A binder for this site on a bacterial polymerase nucleotidyl transferase domain-containing protein had to satisfy two kinds of chemistry. A loop rich in leucine, proline and phenylalanine offered nonpolar surface to cover, while the neighboring strand presented backbone groups and an aspartate that called for polar partners.

Target sequence: MLKTAYKETEHAELKEAVEKLVTEYGPIKKIILFGSQARGQVDSYSDTDLIVIKEMDKSFVARQASLPFLPLPADVFVYTPQEFELMQKNENPFIINALSSSRVLYPL

Starting nanobody (VHH): QLQLVESGGGLVQAGGSMRLSCAASGTISIYKMGWHRQAPGKQRELVAKIVGDATYYDDSVKGRFTISRDNTKNTVYLQMNSLKVEDTAVYYCAAIVLGPPIRNYWGQGTQVTVSS

In silico complex, binder last:
Amino acid sequence: MLKTAYKETEHAELKEAVEKLVTEYGPIKKIILFGSQARGQVDSYSDTDLIVIKEMDKSFVARQASLPFLPLPADVFVYTPQEFELMQKNENPFIINALSSSRVLYPL
Amino acid sequence: QLQLVESGGGLVQAGGSMRLSCAASGTISIYKMGWHRQAPGKQRELVAKIVGDATYYDDSVKGRFTISRDNTKNTVYLQMNSLKVEDTAVYYCAAIVLGPPIRNYWGQGTQVTVSS
């Protein structure tokens, strides 16, 4: 598999993933790319790491069950705005580290 | 950590049948599985998915394709009947594993070619 061709397809697929989340998993407040993809350490086998901030009811199952298939391999962390704010206030180590090298993909 | 392995693709004449399999390696409980396809020059499209006992089919395959699941083998199947030339595509299996994080996995794809 040509690494360049896969990388070009992956960038287009990331844009498609964002659009799909906004249209099918909405309403979305924010989508944040973090990890190796956000740092520009991209190869064809790196997972895409996304934080998705959306209002949702508190049902644990409903929160996770409605995520659509995305056009690329991805790890998706879903939080409400209130949970995300609290995690930042409390200096949650995962959130602080993720946000240290991140890029907001939505809203544009 | 999770590998999806498709099998069962190949060449078949129009009107024929074919069964695709997607086996998930490992012991991870899979929440949602589905089949997508991508014809040359076209966008990848969802063909069928299964979540628990619930199924969904694209209108273009409804009544001809059946998705099913063997929970004991962590395997999902796509039975394709009354195949048409326009069903020619690479068929990809996809899976969603719940957690934090929710993980989206894809197989490598299997070619299905329907000849007239």
């Amino acid at each position: 598999m040509l690494k360049t061709a896969y990388k070009e397809t992956e960038h287009a697929e990331l844009k498609e993933a964002v659009e799909k989340l906004v249209t099918e998993y909405g309403p979305i407040k924010k989508i944040i790319l973090f990890g190796s993809q956000a740092r520009g350490q991209v190869d064809s086998y790196s997972d895409t790491d996304l934080i998705v901030i959306k209002e949702m009811d508190k049902s644990f199952v409903a929160r996770q069950a409605s995520l659509p298939f995305l056009p690329l391999p991805a790890d998706v962390f879903v939080y409400t705005p209130q949970e995300f704010e609290l995690m930042q206030k409390n200096e949650n180590p995962f959130i602080i580290n993720a946000l240290s090298s991140s890029r907001v993909l939505y809203p544009l | 950590q999770l590998q999806l392995v498709e099998s069962g693709g190949g060449l078949v004449q129009a009107g024929g049948s074919m069964r695709l399999s997607c086996a998930a390696s490992g012991t991870i409980s899979i929440y949602k599985m589905g089949w997508h396809r991508q014809a040359p020059g076209k966008q990848r499209e969802l063909v069928a998915k299964i979540v628990g006992d619930a199924t969904y089919y694209d209108d273009s395959v409804k009544g001809r394709f059946t998705i099913s699941r063997d929970n004991t083998k962590n395997t999902v199947y796509l039975q394709m009947n009354s195949l048409k030339v326009e069903d020619t595509a690479v068929y990809y299996c996809a899976a969603i594993v719940l957690g934090p994080p929710i993980r989206n996995y894809w197989g490598q794809g299997t070619q299905v070619t329907v000849s007239s």

All structures and binding changes described here were computed, not measured in the lab. Residues are numbered sequentially along each chain, without an antibody numbering scheme.

In the starting model, the binder's CDR3 ran along the target strand, with I102 and N104 forming backbone hydrogen bonds to target V76 and A74. Binder R103 made a salt bridge with target D75, and several binder side chains surrounded target F69. Each variant was made from the best design so far, called the incumbent, and compared with it.

## Variant 1: P101L and N104I

P101L and N104I, both in CDR3, were predicted to weaken binding. The proline had rested against target D75 and F77, and the asparagine had hydrogen-bonded to the backbone of target L70 and L72. Leucine lacks proline's rigidity and isoleucine has no polar side chain, but without a reliable pose neither change could be singled out. The starting design stayed.

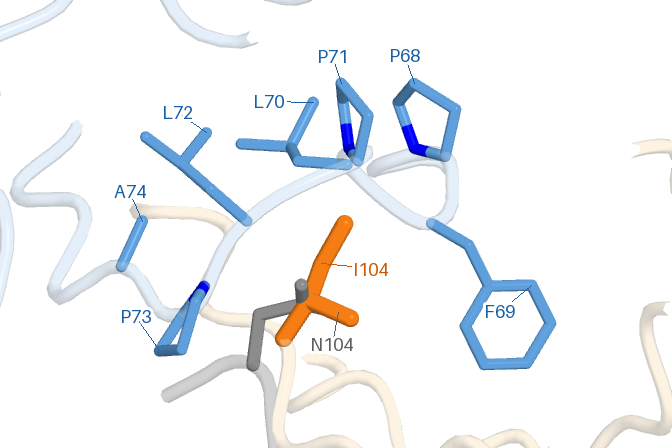
N104I is overlaid on the earlier pose, with the old side chain gray, the new one orange and target residues, including L70, L72 and A74, blue. Throughout, dashed lines are the polar contacts of just the one model drawn; the description keeps to bonds found in a majority of the models.

## Variant 2: P100Y and N104F

The CDR3 pair P100Y and N104F was predicted to strengthen binding greatly, and this variant became the incumbent. Where proline had only grazed target Q64, tyrosine lay against F77 and Y79 and hydrogen-bonded to Y79. Binder F104 gave up asparagine's bonds to the loop, kept the backbone bond to target A74, and nestled among L67, L70, A74 and V76. Covering more nonpolar surface probably helped, at either position or both.

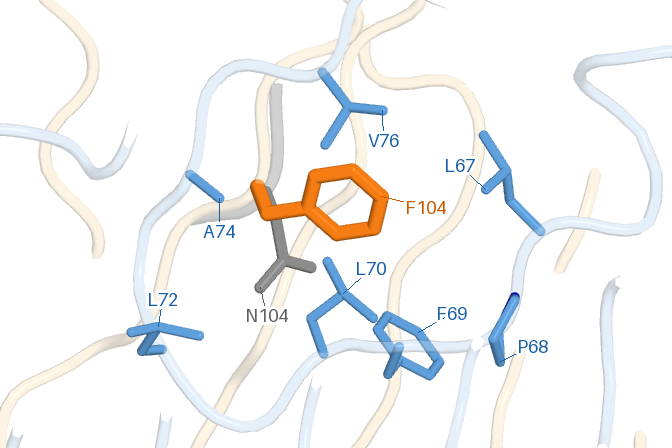
N104F is shown among target L67, L70, A74 and V76.

## Variant 3: K49I and F104I

Combining K49I in CDR2 with F104I was predicted to weaken binding sharply, so neither was kept. The lysine had touched target F69, and the phenylalanine had reached from the target's loop to its strand. Shorter side chains might have loosened that packing, but the pose was too uncertain to tell.

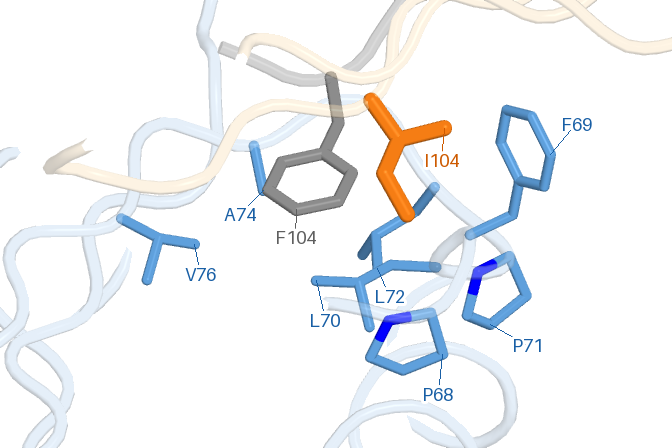
F104I is overlaid on the earlier pose beside target L70, A74 and V76.

## Variant 4: Y31H and I102V

With Y31H in CDR1 and I102V in CDR3, predicted binding strengthened, and both changes were carried forward. Histidine kept tyrosine's contact with target A65 and added a hydrogen bond to its backbone. Valine, one carbon smaller than isoleucine, preserved the contacts with target Q64 and L67 and the backbone bond to V76. The added bond was a plausible cause, although neither change was tested alone.

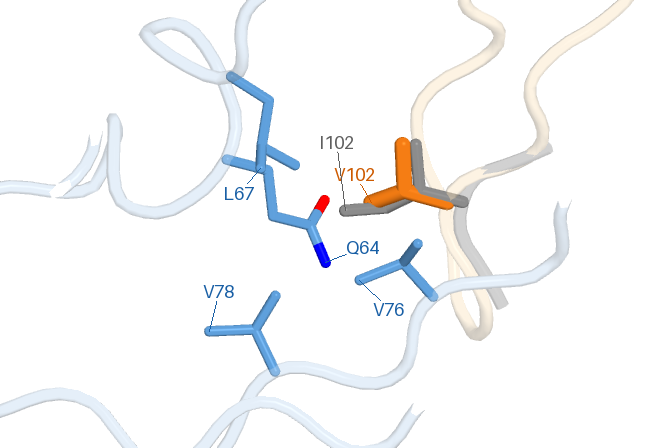
I102V is shown with target Q64, L67, V76 and V78.

## Variant 5: H31L and Y100I

H31L with Y100I was predicted to weaken binding greatly, and the incumbent stood. Leucine touched target Q64 and A65 but could not supply histidine's hydrogen bond. Isoleucine met target F60 and F77 while losing both the packing and the hydrogen bond to Y79. A new bond from binder K32 to the backbone of target A65 apparently did not compensate.

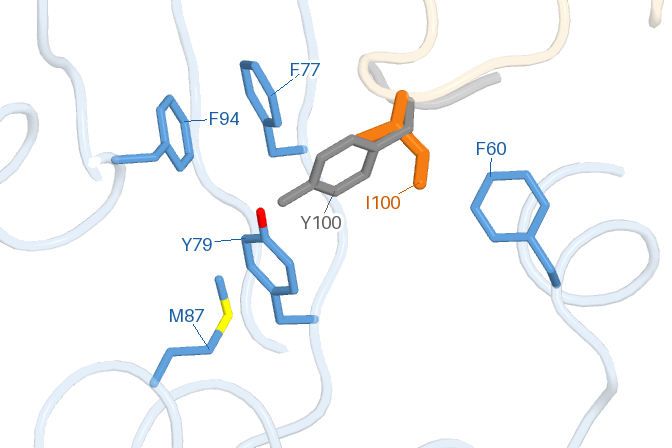
Y100I is shown near target F60, F77 and Y79.

## Variant 6: Y56D, Y100R and F104I

Together, Y56D, Y100R and F104I were predicted to strengthen binding, giving a new incumbent. Binder position 56, in CDR2, had no lasting target contact before or after. Arginine, whose long side chain can lie along aromatic rings, met target F60 and Y79, though close to the positive charge of R63. Isoleucine retained contact with target L70 and the backbone bond to A74 but packed less widely than phenylalanine, and binder K49 drew away from target F69.

These contacts did not explain the gain. Isoleucine at 104 had appeared in two unsuccessful variants, a reminder that a change cannot be judged apart from those made with it.

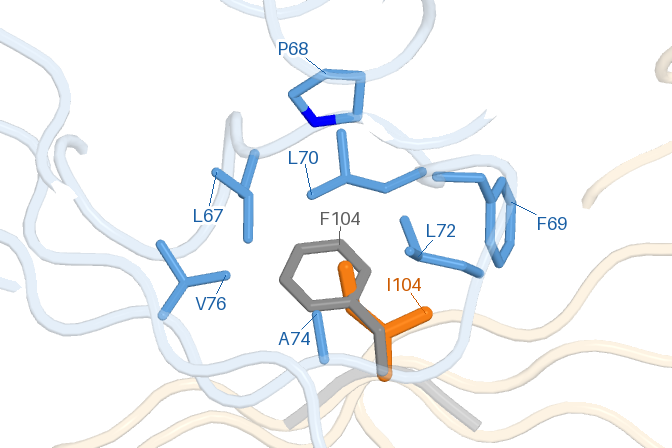
F104I is shown with target L67, L70, A74 and V76.

## Variant 7: K49S and I96M

Predicted binding weakened with K49S and I96M, which were dropped. Serine, like the lysine before it, scarcely reached target F69. Methionine in CDR3 extended the contact from target F69 to L67 and P68. Elsewhere, binder R100 gained a salt bridge to target E83 and binder K32 bonded to target A65, but binder H31 lost its hold on that alanine. That loss may have outweighed the additions.

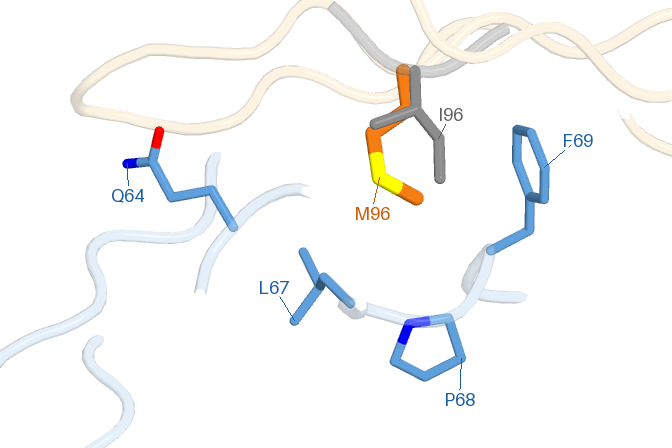
I96M is shown beside target L67, P68 and F69.

## Variant 8: R100Q and V102P

R100Q and V102P were predicted to weaken binding severely and were rejected. No dependable pose emerged. Arginine had lain against target F60 and Y79, while valine had paired its backbone with target V76. Proline lacks a backbone amide hydrogen and fits poorly in strands, so disrupted pairing was a likely cause, though glutamine may have contributed.

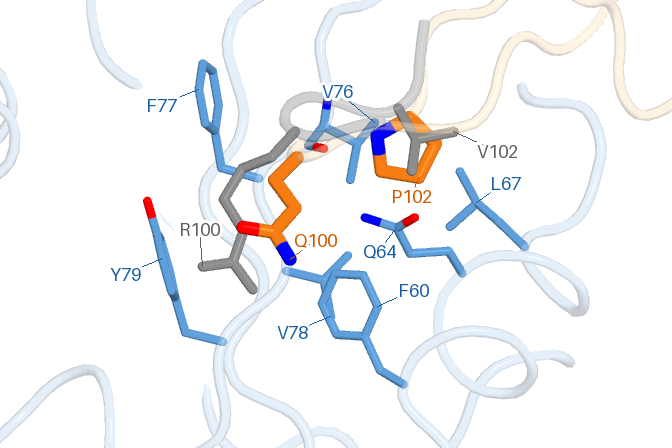
V102P and R100Q are overlaid on the earlier pose near target F60, V76 and Y79.

## Variant 9: A95I and V102Y

The CDR3 changes A95I and V102Y left predicted binding much weaker and were not kept. Position 95 remained at the fringe of target F69. Tyrosine kept the backbone bond to target V76 and the contact with L67, but traded Q64 for V78. Binder I96 gained target L67, while binder H31 and R100 lost packing against target A65 and F60, respectively. The added bulk may have shifted the binder's loops.

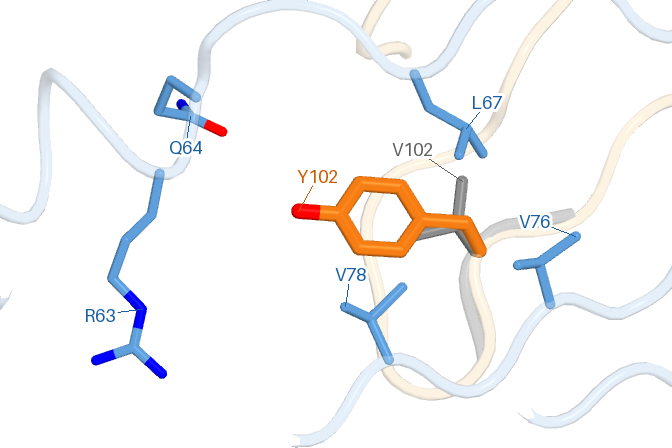
V102Y is shown among target Q64, L67, V76 and V78.

## Variant 10: G34E and G99S

Replacing two glycines, through G34E in CDR1 and G99S in CDR3, was predicted to weaken binding greatly, so both glycines stayed. The first had just brushed target F69, and the second had made a backbone hydrogen bond to target Q64. Glutamate may have crowded a charge against the ring, or serine may have strained the loop, but the model could not place this variant reliably.

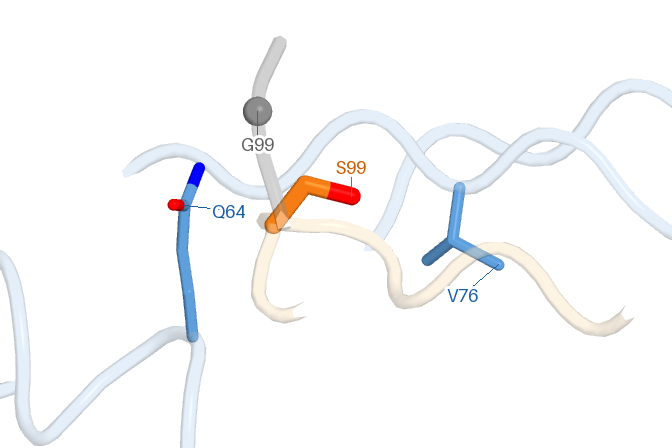
G99S is overlaid on the earlier pose with target Q64 and V76.

## Variant 11: K32W and L98Q

K32W in CDR1 and L98Q in CDR3 brought a large loss of predicted binding and were discarded. Lysine had done two jobs, lying against target F69 and hydrogen-bonding to the backbone of L67, while leucine had rested on target Q64. A rigid tryptophan would probably struggle to copy lysine's geometry, although the new contacts remained uncertain.

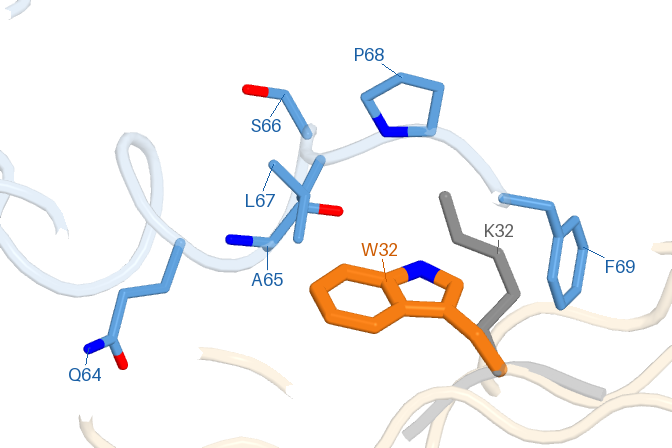
K32W is overlaid on the earlier pose near target A65, L67 and F69.

## Variant 12: G34A and R100K

G34A with R100K left predicted binding essentially unchanged, and the incumbent was retained. Alanine's methyl group reached target F69, while binder L46 lost contact with that ring. Lysine kept arginine's contacts with target F60 and Y79 without the close approach to R63, and binder K32 gained a bond to the backbone of target A65. Easing an apparent repulsion thus brought no net benefit in this pairing.

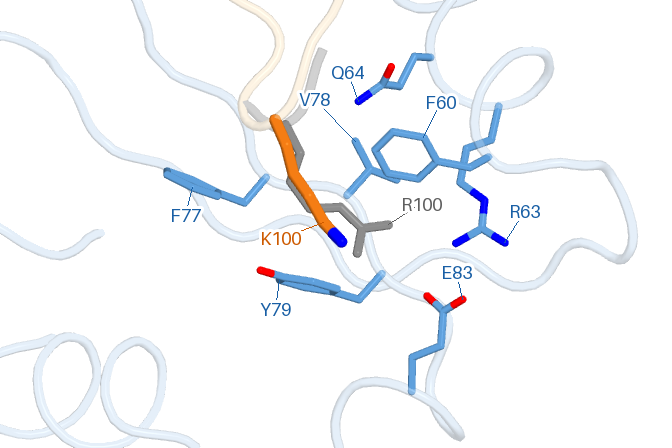
R100K is shown with target F60, R63 and Y79.

## Variant 13: K32P and L98I

K32P and L98I were predicted to weaken binding substantially and were set aside. Isoleucine preserved leucine's contact with target Q64, but proline lost the bond to target L67 and most of the contact with F69. Neighboring binder H31 also let go of target A65. Although CDR3 gained packing on target L67 and A74, the pattern suggested a costly disturbance of CDR1.

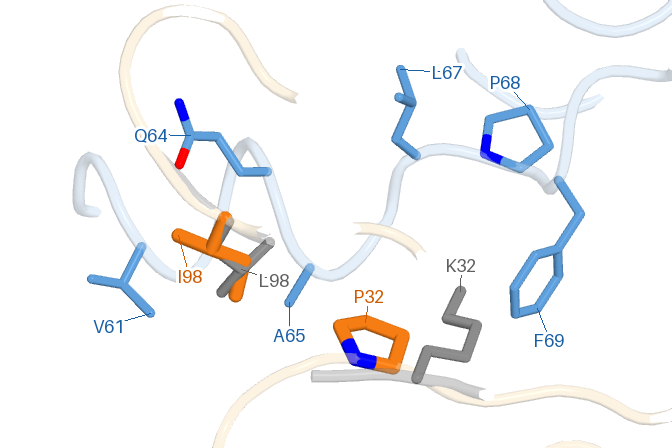
K32P and L98I are shown near target Q64, A65, L67 and F69.

## Variant 14: K32E, L98D and G99R

Predicted binding weakened steeply with K32E, L98D and G99R, and none was adopted. Glutamate could not donate lysine's hydrogen bond to the backbone of target L67, and the other changes put charges where leucine and glycine had met target Q64. With no trustworthy pose, any of these could have been responsible.

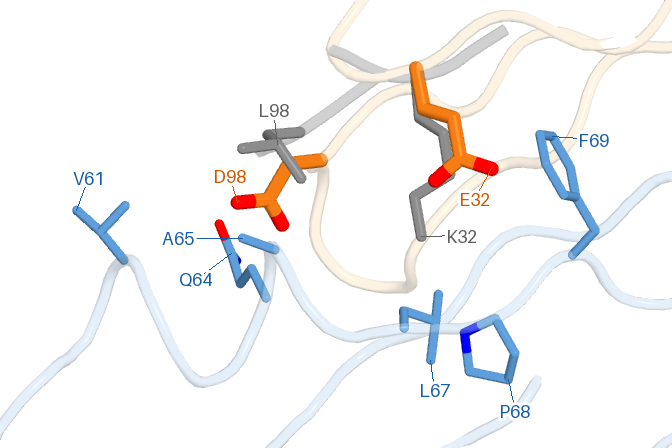
K32E and L98D are overlaid on the earlier pose beside target Q64, L67 and F69.

## Variant 15: H31V and K32V

H31V and K32V were predicted to weaken binding greatly, leaving the incumbent in place. Binder V31 had no consistent target contact, while V32 still touched target F69. The hydrogen bonds to the backbone of target A65 and L67 both disappeared, suggesting that nonpolar contact alone could not do the work of this CDR1 pair.

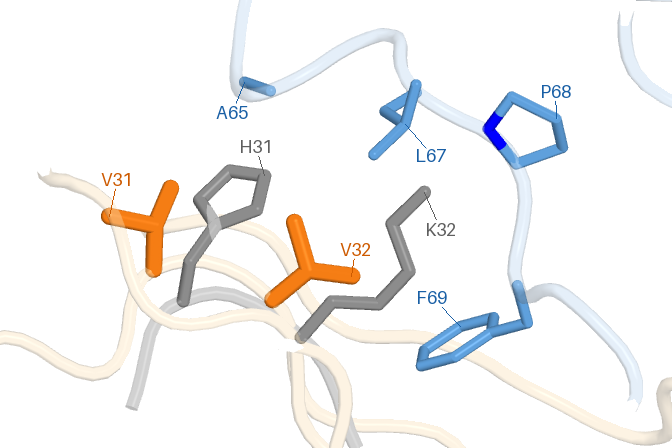
K32V and H31V are shown with target A65, L67 and F69.

## Variant 16: G34R and R100K

Pairing G34R with R100K was predicted to weaken binding drastically, and the variant was dropped. It gave no reliable pose, but it differed from variant 12 only in carrying arginine instead of alanine at 34. That comparison pointed to G34R, probably because the space beside target F69 could not accept a large, charged side chain.

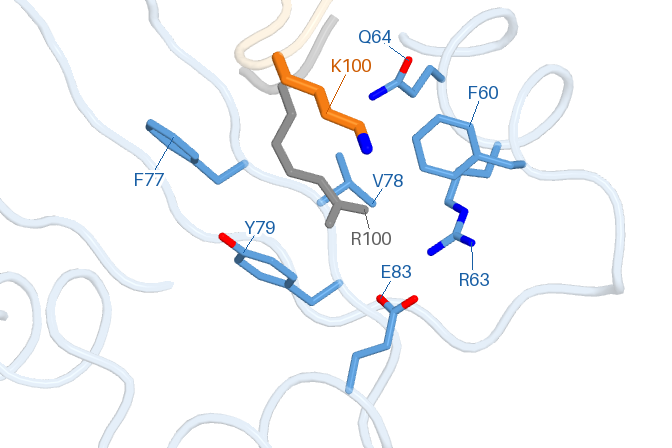
R100K is overlaid on the earlier pose near target F60, R63 and Y79.

## Variant 17: I96L, R100H and R103K

I96L, R100H and R103K made little difference to predicted binding and were not carried forward. Leucine shifted the contact at 96 from target F69 to L67. Histidine lay against target F60, F77 and Y79 and hydrogen-bonded to Y79, while lysine preserved the salt bridge to target D75. The changes were either individually tolerated or offset one another.

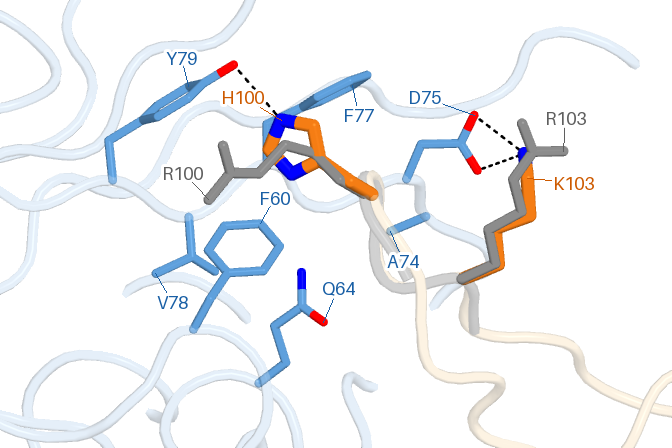
R100H and R103K are shown with target F60, D75, F77 and Y79.

## What the predictions favored

The best design was variant 6, which differed from the start by Y31H, Y56D, P100R, I102V and N104I. It was predicted to bind far more strongly than the starting nanobody, and its interface was modelled with confidence.

Final sequence: QLQLVESGGGLVQAGGSMRLSCAASGTISIHKMGWHRQAPGKQRELVAKIVGDATDYDDSVKGRFTISRDNTKNTVYLQMNSLKVEDTAVYYCAAIVLGRPVRIYWGQGTQVTVSS

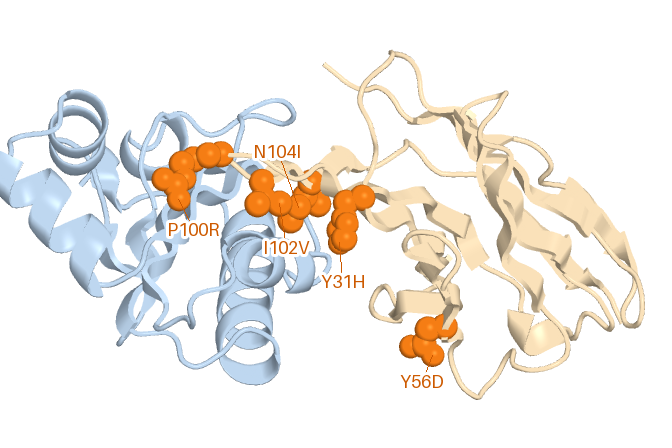
The final complex is shown with the target pale blue, the binder pale orange and the side chains that differ from the start as orange spheres.

The predictions favored a CDR3 whose backbone paired with target V76 and A74 through positions 102 and 104. A compact valine suited 102, and nonpolar phenylalanine or isoleucine suited 104, depending on the accompanying changes. Position 100 accepted tyrosine, arginine, lysine or histidine, each offering a polar group and a surface for the target's aromatic rings. A positive residue at 103 faced target D75 in all the leading designs.

Along the target's loop and adjoining helix, the favored binder used H31 and K32 to hydrogen-bond to the backbone, and L98 and G99 to meet target Q64. Binder H36, L46, A94 and I96 enclosed target F69, with glycine or alanine at 34. Binder W106, never varied, covered target P71 through P73.

The predictions argued against large or charged residues at 34, proline or a bulky ring at 102, and the loss of hydrogen-bonding side chains at 31 and 32. Most of these warnings came from combined changes, so they applied more firmly to those combinations than to any single residue.